Side-chain changes in a minibinder against a PAS domain-containing protein

The starting design is a helical minibinder of 74 residues, and its target is a PAS domain-containing protein from Alteromonadales.

Target sequence: MTASIPTKFFDMLPLPILVIESSEETLNHSTVYINPSFINIIGWSLDEIPDKEHWWKTAYPDPQYQKVVERLWEVSVESKDSNNDNFVLLTVNIMTKHHGVKRFKVYTELESALSNGYYVVAFEEVGDSNYLI

Starting design: HKRTFRQRIKSLNRDQAVEALTELFIEANRRHGDDGKGARAFFETLSRDEAVNFAILLYFLTSNKEILKKYAPN

The predicted pose of the binder on its target:
Amino acid sequence: MTASIPTKFFDMLPLPILVIESSEETLNHSTVYINPSFINIIGWSLDEIPDKEHWWKTAYPDPQYQKVVERLWEVSVESKDSNNDNFVLLTVNIMTKHHGVKRFKVYTELESALSNGYYVVAFEEVGDSNYLI
Amino acid sequence: HKRTFRQRIKSLNRDQAVEALTELFIEANRRHGDDGKGARAFFETLSRDEAVNFAILLYFLTSNKEILKKYAPN
Repeated sequence: MTASIPTKFFDMLPLPILVIESSEETLNHSTVYINPSFINIIGWSLDEIPDKEHWWKTAYPDPQYQKVVERLWEVSVESKDSNNDNFVLLTVNIMTKHHGVKRFKVYTELESALSNGYYVVAFEEVGDSNYLI
Repeated sequence: HKRTFRQRIKSLNRDQAVEALTELFIEANRRHGDDGKGARAFFETLSRDEAVNFAILLYFLTSNKEILKKYAPN
């Protein structure tokens, strides 16, 4: 608990997780932690996605699709309500490192539960995957 | 109804919050095998507010409706 990022907690999760450092000086926030599930399922390393600009270009390599995602993000942020008290939810297609494009629900934390200038982005693969069924 | 779940989780004392967090964690990790002992040991070190916040985070990430019924029954 002495660390500002509870990496032990995130390492145990089966969901891909990014931890992002928020900033008042730039919207190009830095990626500061990637859990093992992200590397195993989505594949990109911290060196490959060190900030939002690198992550979005990597995740959405088609520039026209990236603009669609940007618009969806803007609308979702502006319309946050009781169903999205702490998260913006997008369902988008993401380019994975080793397995091509896959579809994910992407949860982006609006107010940090960590209370330390970081926020969480989590991923839930969708499509034909009801893994427990 | 998610506001009801959030209200109920925030009303828990520390031990209750740790238990809720542990149950949510076990559900999120069903496929990984079950070693909840390590996770519980870590969660027992948390403050009440930390356990509440982690439980809320996991709830949104898992979308687990059965646990919702336990803490925010209709």

The binder sits on a largely nonpolar surface. Its Phe25 (helix 2) rests on target Met12 and Leu13, while its Phe42 and Phe43 (helix 3) and Phe54 and Leu58 (helix 4) gather around target Phe9. Also on helix 4, Leu57, Phe60 and Leu61 meet target Phe10, Phe87 and Ala122, respectively.

Nothing here is measured; all structures and effects are predicted. Each trial alters the baseline, meaning the best design so far.

Trial 1. Up, down or flat: predicted binding after N53I?

Result: Flat. On helix 4, Asn53 grazes target Ala113, whereas isoleucine lies against Ala113 and Leu114. The pose shifts, but the added nonpolar contact brings no clear benefit, and Asn53 stays.

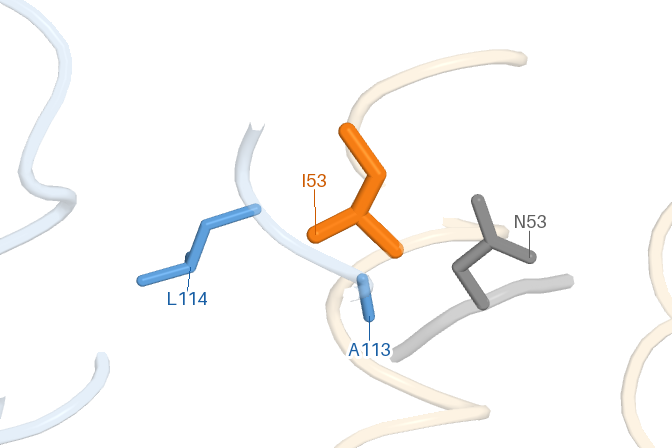
N53I beside target Ala113 and Leu114, with the old side chain gray, the new one orange and target residues blue. Only one of the repeated predictions is pictured each time, with dashes for its possible hydrogen bonds; a bond that most other predictions lack is treated as absent in the text.

Trial 2. Is F60I predicted to be favourable or unfavourable for binding?

Result: Favourable, and it enters the baseline. Both side chains rest on target Phe87, so the contacts alone do not explain the gain. The binder shifts, perhaps because compact isoleucine sits more easily against that strand.

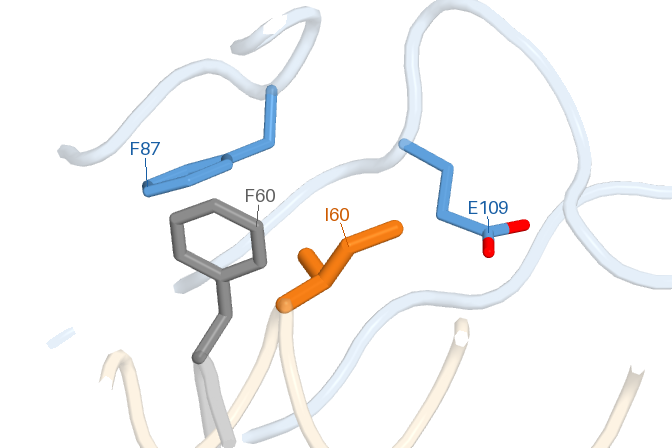
F60I with target Phe87 and Glu109.

Trial 3. Does N64D leave predicted binding intact?

Result: No, it impairs it, and Asn64 stays. Neither side chain at this loop position holds a contact with the target. The added negative charge comes with a shifted pose and some new contacts elsewhere, which leave the loss unexplained.

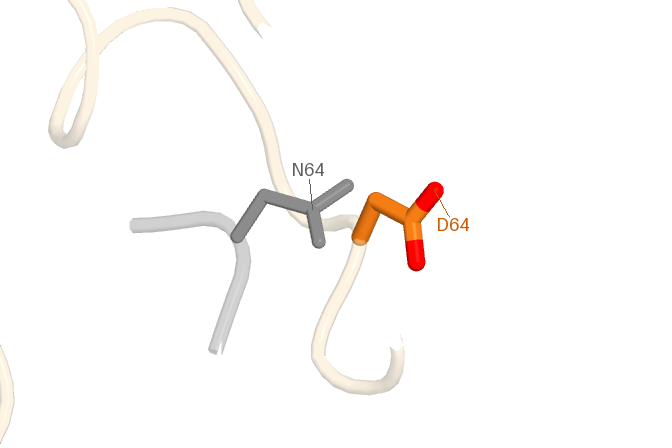
N64D, with no target residue near enough to draw.

Trial 4. A colleague expects the A28L variant to bind more poorly than the baseline. Does the prediction agree?

Result: No, it is predicted to bind far more strongly, and Leu28 is carried forward. On helix 2, alanine scarcely reaches target loop residues Pro14 and Leu15, while leucine presses against both. It probably fills a hydrophobic gap, outweighing the loss of binder Leu57's contact with target Phe10.

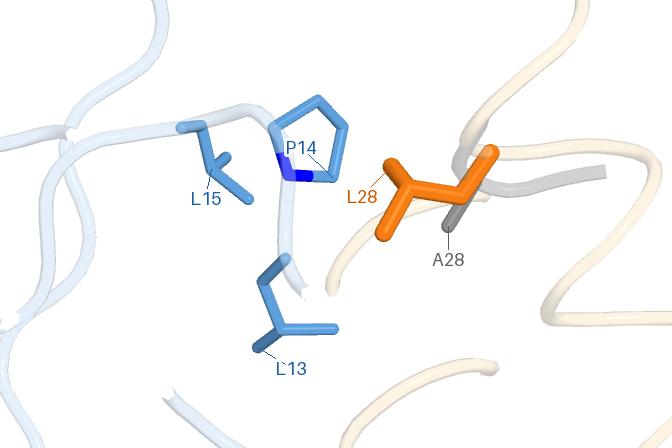
A28L with target Leu13, Pro14 and Leu15.

Trial 5. Up, down or flat: computed binding after A39G+F42Y?

Result: Up, and both helix 3 changes join the baseline. Gly39, like alanine, only brushes target Met12, and Tyr42 keeps the ring's contacts with target Lys8, Phe9 and Met12. Elsewhere, binder Leu57, Leu58 and Ile60 gain target Phe9, Leu13 and Tyr107, respectively, while contacts with target Asp85 and Ala113 lapse. Helix 4 may settle better, but neither change can take the credit alone.

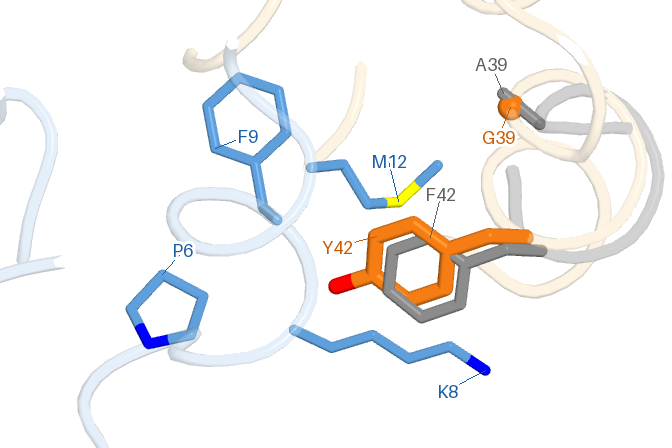
A39G+F42Y with target Pro6, Lys8, Phe9 and Met12.

Trial 6. State whether N53D is favourable or unfavourable for predicted binding.

Result: Neither; it looks neutral. Aspartate touches target Ala113 more fully than asparagine does, and binder Arg6 forms a salt bridge with target Glu109, but binder Leu57 leaves target Phe9. The baseline stands.

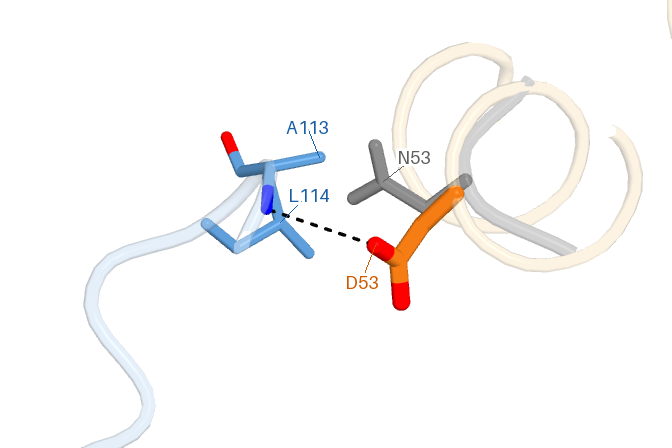
N53D with target Ala113 and Leu114.

Trial 7. Does L61M leave modelled binding intact?

Result: Yes, essentially untouched. Binder Leu61 meets target Leu15, Tyr107 and Ala122; flexible methionine gives up Tyr107 and reaches Leu13 and Ile17. This looks like an even exchange of hydrophobic contacts, and leucine stays.

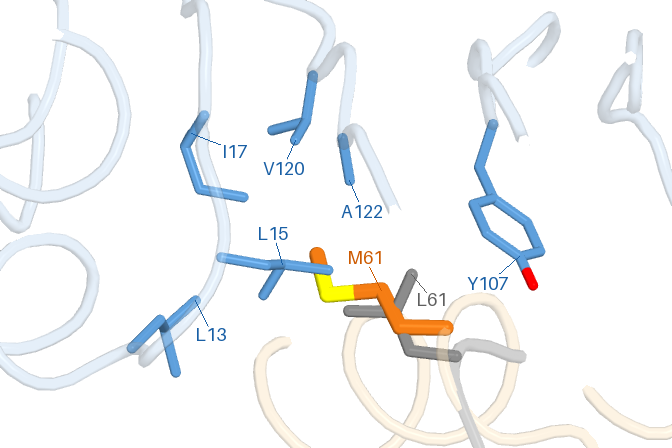
L61M with target Leu13, Leu15, Ile17, Tyr107, Val120 and Ala122.

Trial 8. Is the F54I variant predicted to bind more poorly than the baseline, as a colleague thinks?

Result: Yes, far more poorly, so Phe54 stays. Its ring spans target Pro6 and Phe9, whereas isoleucine reaches only Phe9. Binder Leu58, Ile60 and Leu61 also lose contacts, although others appear elsewhere. The broad aromatic face probably helps seat helix 4.

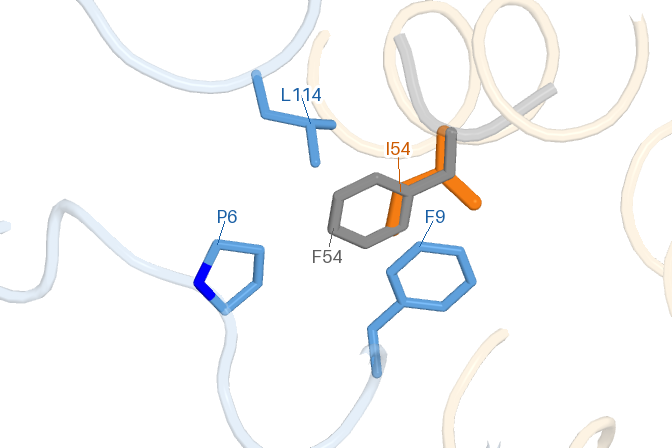
F54I with target Pro6, Phe9 and Leu114.

Trial 9. Up, down or flat: predicted binding after D34L?

Result: Flat, and Asp34 stays. From this binder loop, aspartate and leucine alike only skim target Pro14. A hydrophobic side chain presumably offers little where it has so little surface to cover.

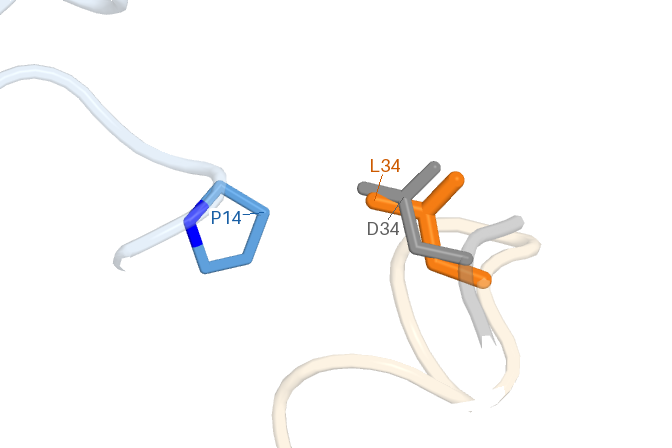
D34L with target Pro14.

Trial 10. State whether R6E+N53T is favourable or unfavourable for computed binding.

Result: Strongly unfavourable, and neither is kept. On helix 1, Arg6 hydrogen-bonds to the backbone of target Asp85 and leans on Asn86; glutamate loses both. Thr53 makes fuller contact with target Ala113 than asparagine does. Charge reversal near acidic target residues is the likelier cause, since position 53 tolerates other changes, but neither change is tested alone.

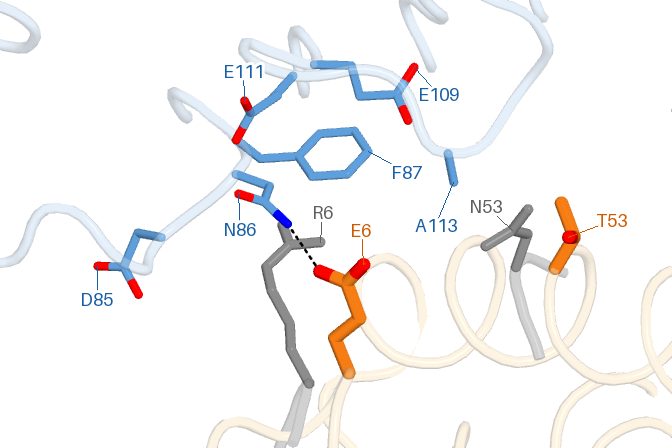
R6E+N53T with target Asp85, Asn86, Phe87, Glu109, Glu111 and Ala113.

Trial 11. Does L61V leave predicted binding intact?

Result: Yes, it is about the same, and Leu61 stays. The shorter valine keeps target Leu15 and Tyr107 but falls short of Ala122. Together with methionine, this suggests a site that accepts several nonpolar shapes.

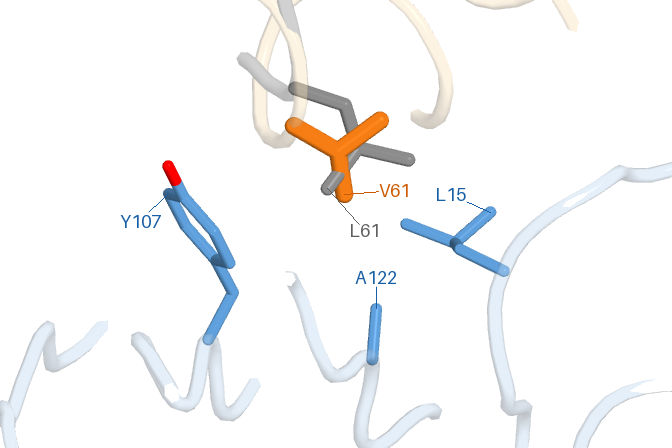
L61V with target Leu15, Tyr107 and Ala122.

Trial 12. A colleague thinks the H32V+L57R variant binds more poorly than the baseline. Is that the prediction?

Result: Yes, predicted binding is weaker, and both changes are dropped. On helix 2, Val32 touches target Pro14 as histidine does. Arg57 trades leucine's contact with target Phe9 for Phe10 and a salt bridge to Glu109. Placing a charge among aromatic rings may cost more than the bridge returns, though the loss of histidine could also matter.

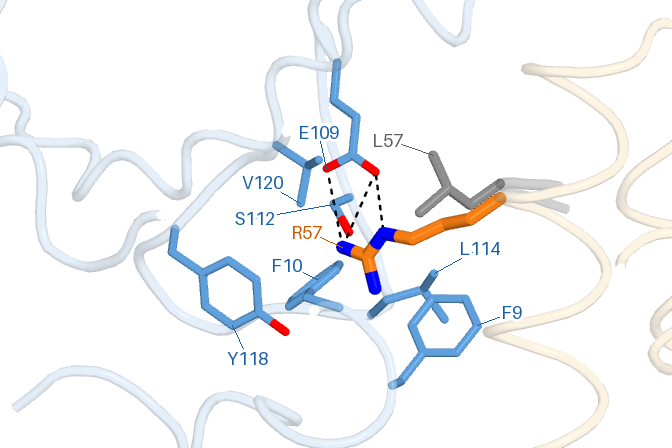
L57R with target Phe9, Phe10, Glu109, Ser112, Leu114, Tyr118 and Val120.

Trial 13. Up, down or flat: modelled binding after L28F?

Result: Sharply down, so Leu28 stays. In this baseline it rests on target Pro14, while phenylalanine also touches Leu13 and Leu15. However, the pose shifts and binder Leu58 loses target Leu13. The ring seems too bulky for a space that alanine underfills and leucine suits.

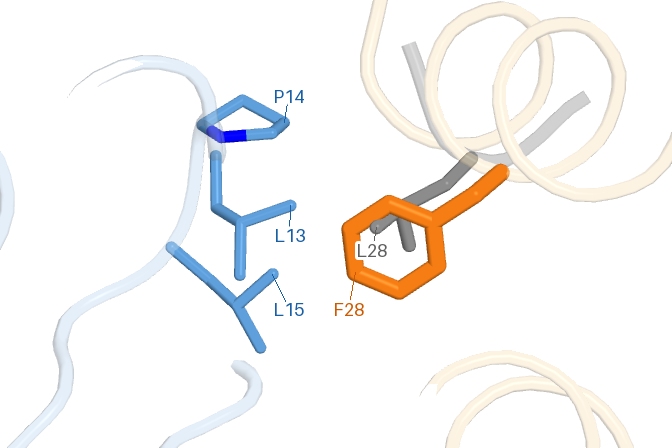
L28F with target Leu13, Pro14 and Leu15.

Trial 14. Is Y42F+L57F favourable or unfavourable for predicted binding?

Result: Neither, and the baseline holds. Either ring at binder position 42 meets target Lys8, Phe9 and Met12. Phe57 keeps leucine's contact with target Phe9 and adds Phe10, Ile17 and Val120, while binder Leu58 parts from target Leu13. The changes may each be neutral, or they may cancel.

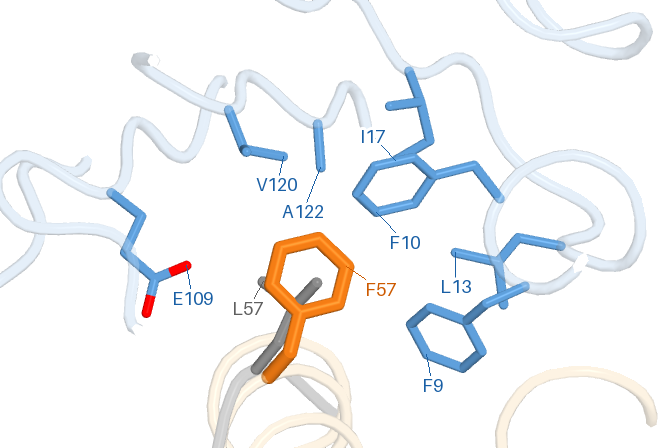
L57F with target Phe9, Phe10, Leu13, Ile17, Glu109, Val120 and Ala122.

Trial 15. Does N29A leave computed binding intact?

Result: Yes, essentially unchanged. On helix 2, Asn29 lies against target Pro14, which alanine hardly reaches, so that contact appears to contribute little. Asn29 stays.

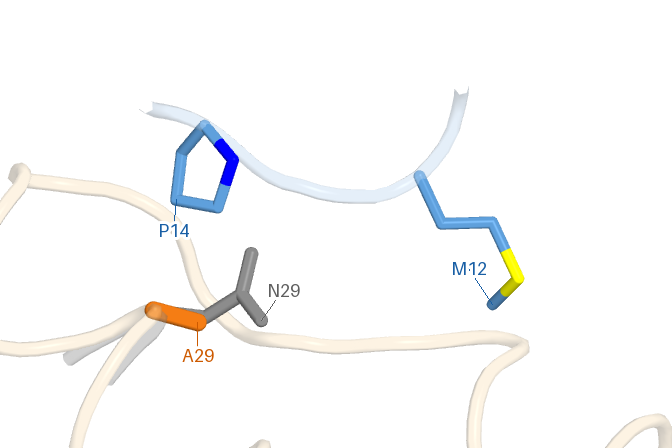
N29A with target Met12 and Pro14.

Trial 16. Is the N29Y variant predicted to bind more poorly than the baseline, as a colleague suspects?

Result: Yes, and it is not kept. Tyrosine retains asparagine's contact with target Pro14 and adds a hydrogen bond to the backbone of Met12, while binder Leu57 moves from target Phe9 to Phe10. Since alanine is tolerated here, the extra bulk may disturb the fit.

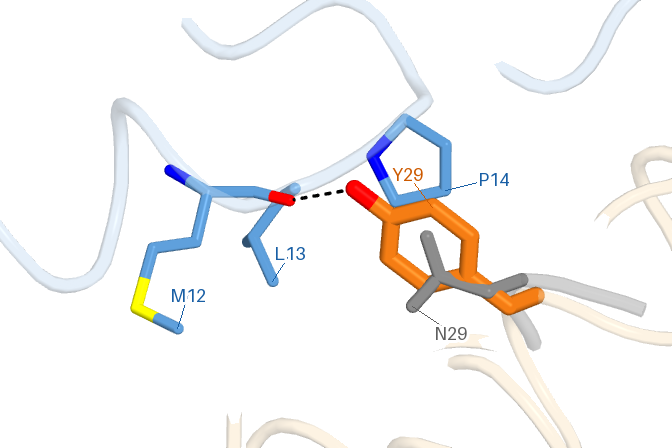
N29Y with target Met12, Leu13 and Pro14.

The best design overall carries A28L+A39G+F42Y+F60I and is predicted to bind far better than the start, with a confidently modelled interface.

Final design: HKRTFRQRIKSLNRDQAVEALTELFIELNRRHGDDGKGGRAYFETLSRDEAVNFAILLYILTSNKEILKKYAPN

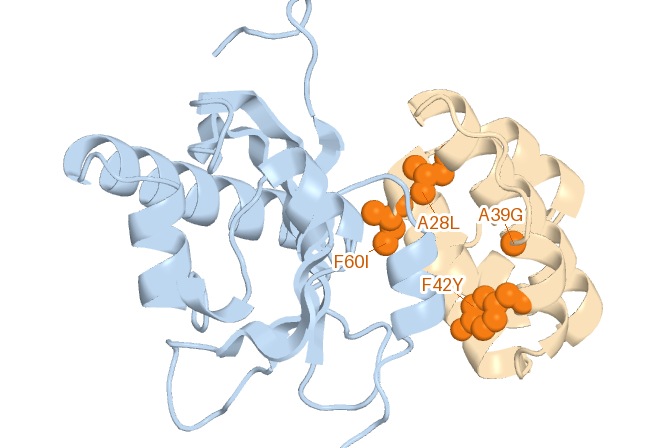
The whole final complex, with the target pale blue, the binder pale orange and side chains that differ from the start as orange spheres.

Against this target, the predictions favour well-fitted nonpolar side chains over target Phe9, Met12, Leu13, Pro14 and Leu15. On the binder, the clearest preferences are an aromatic ring at 54 and a medium-sized leucine at 28, followed by isoleucine over phenylalanine at 60, facing target Phe87. Gly39 and Tyr42 are favoured as a pair, and Arg6 is probably worth keeping beside target Asp85. Binder Phe25, Phe43 and Leu58 complete the hydrophobic face but are not varied.

Binder position 61 accepts leucine, methionine or valine, and the single changes at 34 and 53 matter little. The predictions argue against large rings at 28 and 29, isoleucine at 54 and aspartate at 64. Less certainly, because they come in paired changes, glutamate at 6 and arginine at 57 are also best avoided.